Engineer: The target is a Sel1 repeat family protein from Aeromonas.

Target sequence: MKQDDFNYIKSLITKAMAGDKFSQMDLAIVYHKGELTDVDLVEACYWYEKAALQGLPMAEFSIAFMLEHGLGTAKNEAQALYWYEKAAEHGVKEALFTLGVMYEEGRGCTQDLEKANIFYYKCANLNCPQAIDKLRDLGLIIEDIWVNAWLGFSSVH

Starting binder: MDEELKELKKKFSKVKKEIKELLEKKKKARDKFLELADSLGFPGGPKGSDGEYKEVLEALRELISILKRIEKKIAIGMRLYLKIKKLKKQ

Computed backbone of the complex, before any changes:
């Protein structure tokens, strides 16, 4: 480890322990990615949760992902659902498609296909390709450009 | 033959008009759904108001109903279009 990297990590730890949510997020990423130190998913979860409790949306998304997959913590789909919903409320669009899938499959919750579709439509309205494809597979989307092209093409005068 | 073609063209024009009207209804229904869904938050938001959640679900069901009507009308229109083209080639 380079001396500059060691000094950077020490600075992150000091700021994170003082309660700085952005440093808590950065420290969690250091432990999660292992670019400056060895991977430590348990430490990553701890610092993601600290930042998430302070309302940092990307930390909310990150701890949800780790809970969903049991990374550095026991798998807990109910708690993952809670944090994904917080992340989505705070503007993390990537959580919307996952929420749709979780409600469709009943993971961490009772299955609710109508609620799943609400999340898919919200995600699709933000141009999420996966949600658009999902709605198309379900027969729940018609693209205006296709209909308007048909109306213009199908002249019989 | 001339009467049959004239009648098919009339039906086709009516179907195209109906599709255009449904597209406008779809736009309004989509905007209403998204406004309600955004103002109430997500389905995981305040669940203490059944009326608010019901309103979002009703708006979604209306949007889906309109989408299905458009699909049906396009299918009808395509069949009419093909019949008209076949008769004009004879």
């Amino acid at each position: 480890m380079k001396q500059d990297d060691f000094n950077y990590i020490k600075s992150l730890i000091t700021k994170a322990m003082a309660g700085d949510k952005f440093s808590q997020m950065d420290l969690a990423i250091v432990y999660h990615k292992g670019e400056l130190t060895d991977v430590d998913l348990v430490e990553a979860c701890y610092w993601y949760e600290k930042a998430a409790l302070q309302g940092l949306p990307m930390a909310e998304f990150s701890i949800a992902f780790m809970l969903e997959h049991g990374l550095g913590t026991a798998k807990n789909e109910a708690q993952a659902l809670y944090w994904y919903e917080k992340a989505a409320e705070h503007g993390v669009k990537e959580a919307l498609f996952t929420l749709g899938v979780m409600y469709e499959e009943g993971r961490g919750c009772t299955q609710d296909l109508e609620k799943a579709n609400i999340f898919y439509y919200k995600c699709a309205n933000l141009n999420c390709p996966q949600a658009i494809d999902k709605l198309r597979d379900l027969g729940l989307i018609i693209e205006d450009i296709w209909v308007n092209a048909w109306l213009g093409f199908s002249s019989v005068h | 033959m001339d009467e049959e073609l004239k009648e098919l063209k009339k039906k086709f024009s009516k179907v195209k008009k109906e599709i255009k009207e449904l597209l406008e209804k779809k736009k309004k229904a989509r905007d209403k759904f998204l406004e309600l869904a955004d103002s109430l938050g997500f389905p995981g938001g305040p669940k203490g108001s059944d009326g608010e959640y019901k309103e979002v679900l009703e708006a979604l069901r209306e949007l889906i109903s309109i989408l299905k009507r458009i699909e049906k009308k396009i299918a009808i229109g395509m069949r009419l279009y093909l019949k008209i083209k076949k008769l004009k080639k004879q």

The structures and binding effects discussed here are computed, not measured.

What happens with F to N at position 33, V to L at position 56 and E to R at position 71 of the binder?

Analyst: The modelled interface deteriorates, so the starting binder remains the working design. Originally, F33 in helix 1 rests against target I118 and Y121, while V56 and E71 in helix 2 meet target I118 and I142, respectively. The mutant cannot be placed reliably. Polar asparagine may suit that hydrophobic patch poorly, but no substitution is isolated.

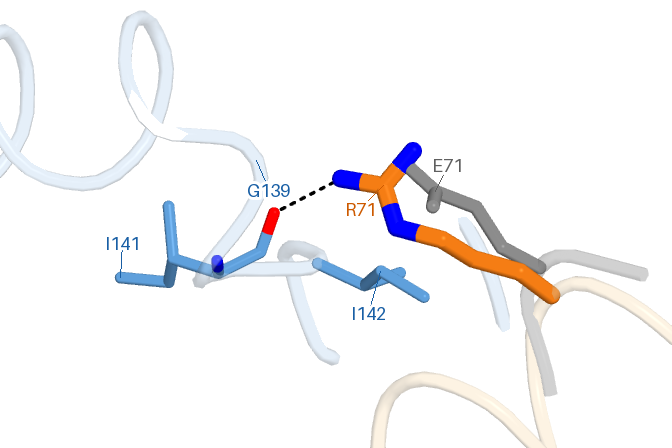
E to R at position 71, with the old side chain gray, the new one orange and target G139, I141 and I142 blue. Throughout, dashed lines are the polar contacts of just the one model drawn; the description keeps to bonds found in a majority of the models.

Engineer: What about K to Q at position 16, F to V at position 33 and Y to R at position 81?

Analyst: Again the modelled interface deteriorates, and the mutant is dropped. In the working design, K16 lies against target L151 and hydrogen bonds to its backbone, and Y81 covers target S154 and V156. Removing two aromatic rings plausibly costs packing, though the new contacts are too uncertain to describe.

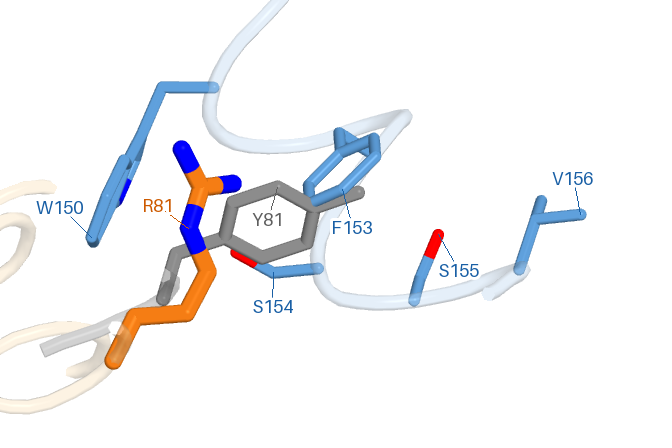
Y to R at position 81, with target W150, F153, S154, S155 and V156.

Engineer: And R to K at position 30, L to I at position 67 and I to L at position 74?

Analyst: The modelled interface improves, making this the working design. Binder K30 grazes target N125, where arginine had no stable partner. In helix 2, I67 keeps target L140 and I142 and adds I141, while L74 retains target V147 and W150. Elsewhere, binder K9 reaches target V156 and binder K68 hydrogen bonds to the backbone of target G139, though binder I19 and I70 lose target W150 and I142, respectively. Altered branching may fit this hydrophobic surface better, but the credit belongs to the set.

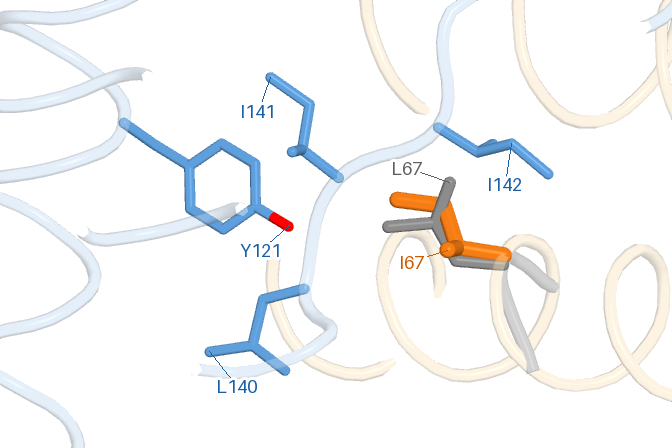
L to I at position 67, with target Y121, L140, I141 and I142.

Engineer: How does L to W at position 57 fare?

Analyst: It makes the modelled interface deteriorate, so leucine stays. That helix 2 residue sits against target E114 and I118. No dependable arrangement emerges with tryptophan, whose double ring may be too bulky there.

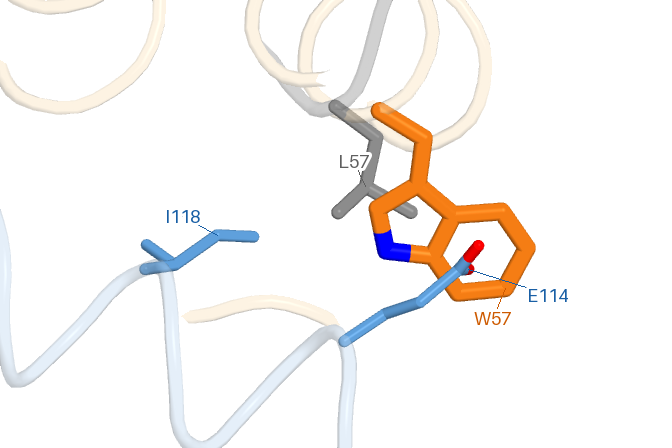
L to W at position 57, with target E114 and I118.

Engineer: What follows from K to E at position 68 and L to F at position 74?

Analyst: The modelled interface deteriorates sharply, and neither is kept. Binder K68 donates a hydrogen bond to the backbone of target G139, which a glutamate side chain cannot do. Binder L74 fits against target V147 and W150, where phenylalanine needs more room. Either could matter, since the mutant has no trustworthy placement to inspect.

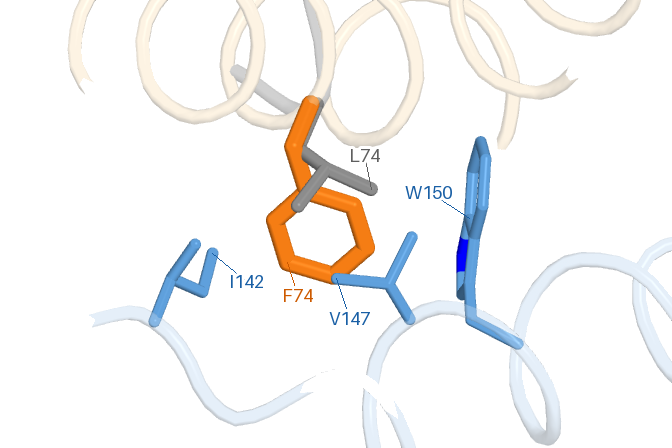
L to F at position 74, with target I142, V147 and W150.

Engineer: What does E to F at position 71 do?

Analyst: The modelled interface improves, and F71 joins the working design. Glutamate only skimmed target G139, I141 and I142, whereas the ring settles against G139 and I142. The hydrogen bond from binder K68 disappears, so it seems dispensable. This largely nonpolar target loop probably prefers a hydrophobic partner to a charge, consistent with the earlier arginine mutant.

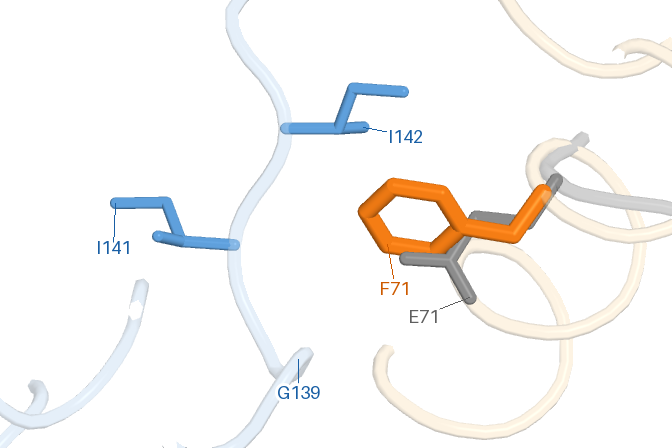
E to F at position 71, with target G139, I141 and I142.

Engineer: How about F to L at position 12 with G to L at position 41?

Analyst: Together they improve the modelled interface, and both carry forward. In helix 1, L12 keeps target V156 but gives up W150 and S154. Binder K16 now lies against that tryptophan and hydrogen bonds to that serine, perhaps using space the ring vacates. In the binder's loop, position 41 trades a backbone hydrogen bond to target K122 for a light touch on E89. Their separate effects are unknown.

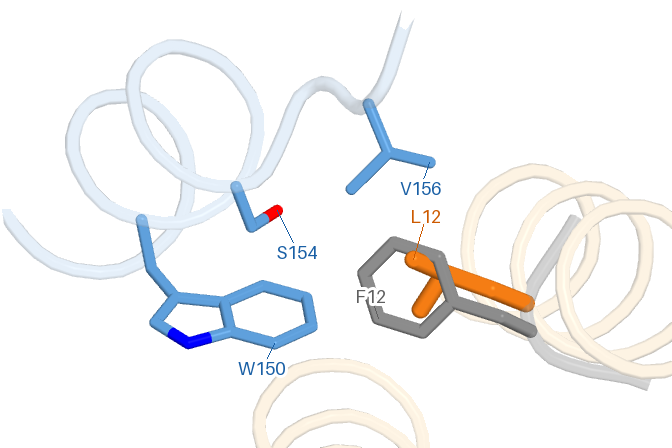
F to L at position 12, with target W150, S154 and V156.

Engineer: And G to Y at position 45 with L to V at position 57?

Analyst: The modelled interface is essentially unchanged, so the working design stands. Loop position 45 finds no lasting partner either way. Binder V57 only brushes target E114, which leucine contacts more fully, suggesting that this site tolerates shrinking better than enlargement.

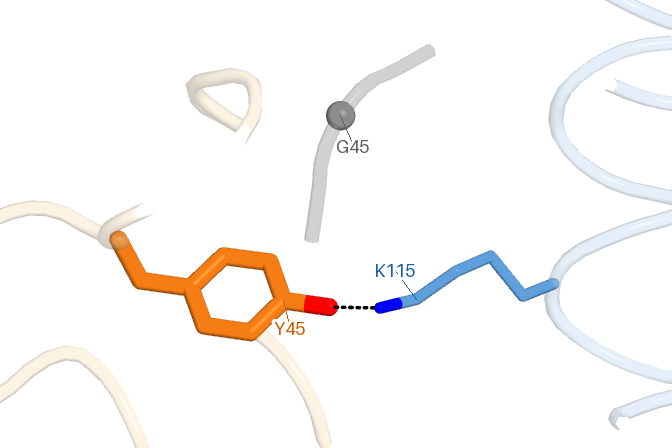
G to Y at position 45, with target K115 and the old binder overlaid on the new pose.

Engineer: What comes of P to A at position 43 and L to F at position 63?

Analyst: This pair improves the modelled interface and enters the working design. Loop position 43 shifts its faint contact from target F119 to E89. In helix 2, F63 meets target Y121, as leucine did. Binder L60 moves from target N117 to E114, and binder I67 loses target I141. Aromatic pairing or a more flexible loop could help, but the contacts do not settle the cause.

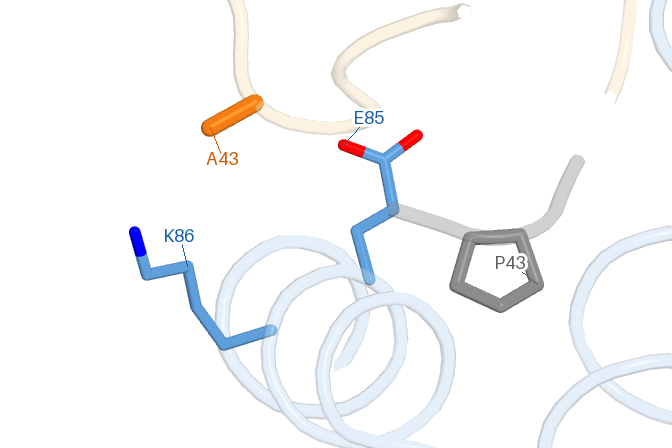
P to A at position 43, with target E85 and K86 and the old binder overlaid on the new pose.

Engineer: What about M to N at position 78 and Y to I at position 81?

Analyst: The modelled interface holds about level, and neither is adopted. Binder N78 hydrogen bonds to target W150 in place of methionine's packing, while binder I81 turns from target F153, S154 and V156 to W150. Binder K16 adds packing against target S154, but binder L12 and L74 lose target V156 and V147, respectively. Gains and losses may cancel.

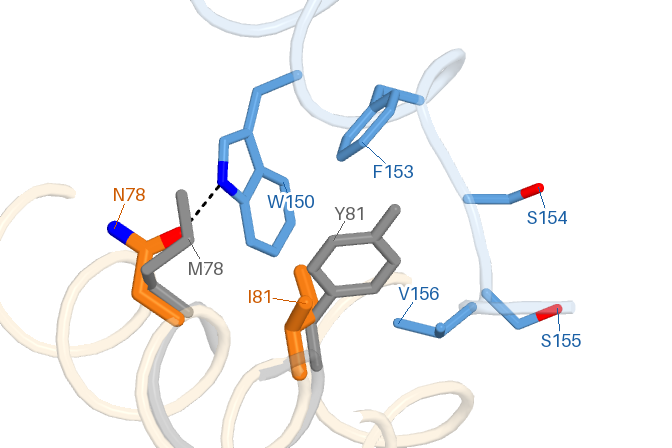
Y to I at position 81 and M to N at position 78, with target W150, F153, S154, S155 and V156.

Engineer: And F to V at position 42?

Analyst: There is little change in the modelled interface, and phenylalanine stays. From the binder's loop it spans target E85, A88, E89 and F119, while valine reaches only E89. The contacts do not explain why that loss is tolerated.

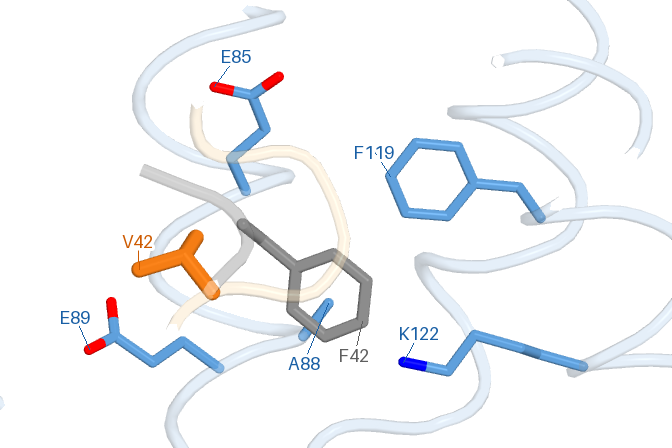
F to V at position 42, with target E85, A88, E89, F119 and K122.

Engineer: How do F to M at position 33, R to A at position 61 and L to F at position 74 fare?

Analyst: The modelled interface deteriorates, so the mutant is set aside. Binder M33 keeps target Y121 but loses I118, alanine removes the salt bridge to target E114, and binder F74 retains target V147 and W150. Binder A37 and V56 also lose target K122 and I118. New contacts from binder K30, L60 and I67 to target N125, I118 and I141, respectively, apparently fail to compensate. The lost ring and charge are plausible causes, though F74 cannot be excluded.

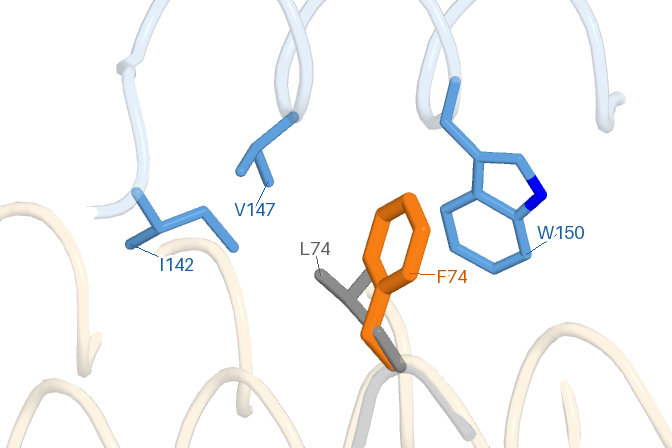
L to F at position 74, with target I142, V147 and W150.

Engineer: What happens with K to R at position 26 and L to V at position 34?

Analyst: With these helix 1 substitutions the modelled interface deteriorates, and both are discarded. Arginine preserves the salt bridge to target D144 but lacks lysine's hydrogen bond to the backbone of target I142. The shorter valine scarcely reaches target N125, which leucine rests against. Either loss may outweigh the added packing of binder R61, I67 and F71 on target E114, I142 and G139, respectively.

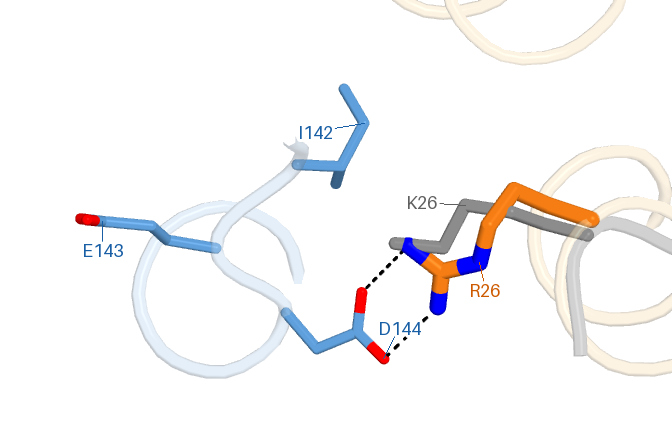
K to R at position 26, with target I142, E143 and D144.

Engineer: And K to E at position 85?

Analyst: The modelled interface stays much the same, so lysine remains. Neither side chain at this helix 2 position engages the target consistently. Binder K88 loses its hydrogen bond to the backbone of target H157, apparently at little cost.

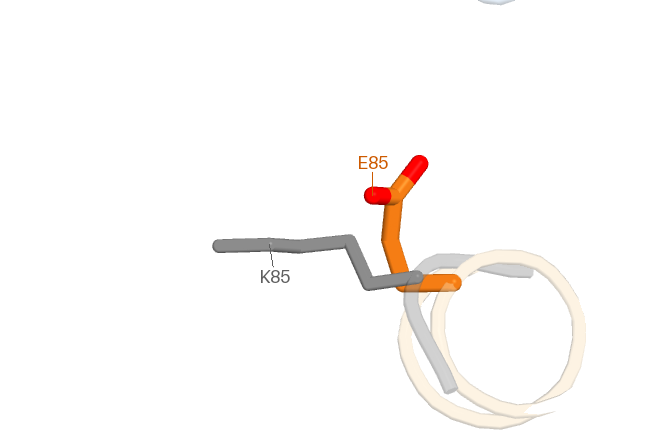
K to E at position 85, with no target residue near enough to draw.

Engineer: What does K to R at position 20 do?

Analyst: It leaves the modelled interface about where it was and is not retained. Lysine in helix 1 lies along target L151, while arginine makes only glancing contact, so close packing here may matter little.

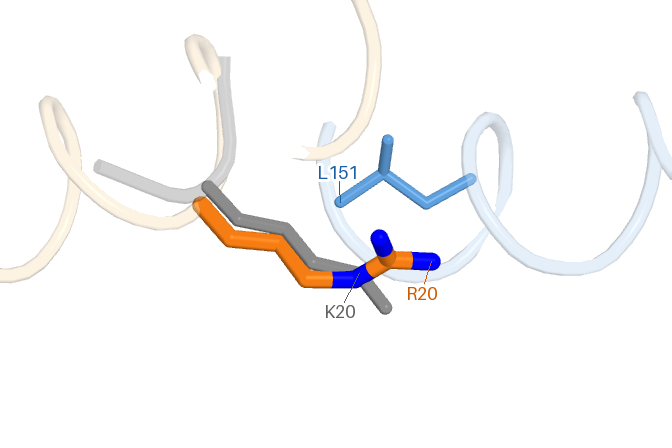
K to R at position 20, with target L151.

Engineer: How about L to I at position 41?

Analyst: The modelled interface shows no appreciable change, and the working design keeps leucine. Both isomers just brush target E89 from the binder's loop, so branching probably has little to act on.

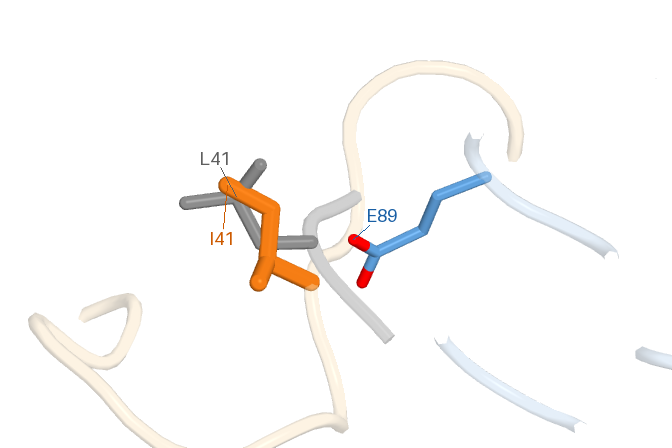
L to I at position 41, with target E89.

Engineer: Which design is best overall?

Analyst: The working design, whose modelled interface is confidently predicted and greatly improved over the start. Its new residues are L12, K30, L41, A43, F63, I67, F71 and L74.

Final binder: MDEELKELKKKLSKVKKEIKELLEKKKKAKDKFLELADSLLFAGGPKGSDGEYKEVLEALREFISIIKRIFKKLAIGMRLYLKIKKLKKQ

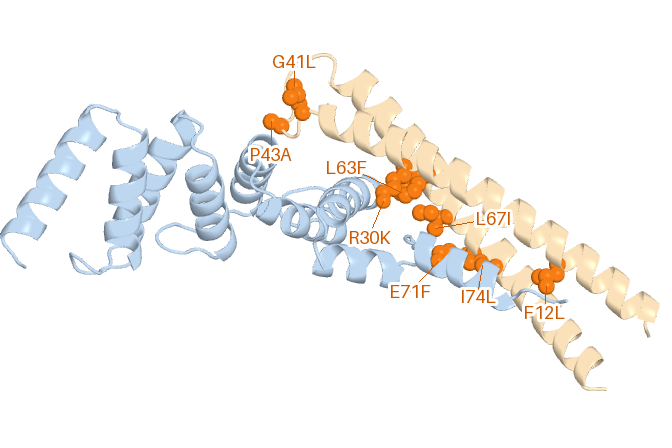
The whole final complex, with the target pale blue, the binder pale orange and side chains that differ from the start as orange spheres.

Engineer: What does this target want from a binder?

Analyst: The predictions favor a long hydrophobic face across both binder helices. Aromatic F33 and F63, with aliphatic V56, L60 and I64, cover the target patch at I118 and Y121. Binder I67, I70 and F71 meet the target loop at L140 and I142, and F71 is the only gain traced to a single substitution. Further along, medium-sized L12, I19, L23 and L74, with M78, Y81 and I84, line the target from V147 to V156.

Around that face, the predictions favor positive binder side chains: K16 hydrogen bonding to target L151 and S154, K26 linking target D144 and the I142 backbone, and R61 pairing with target E114.

They disfavor tryptophan at binder position 57. With less certainty, because the substitutions come in groups, they also argue against replacing F33, K26 or R61, shortening L34, or placing arginine at 71 or phenylalanine at 74. Binder positions 20, 42, 45 and 85 appear tolerant of the substitutions tried.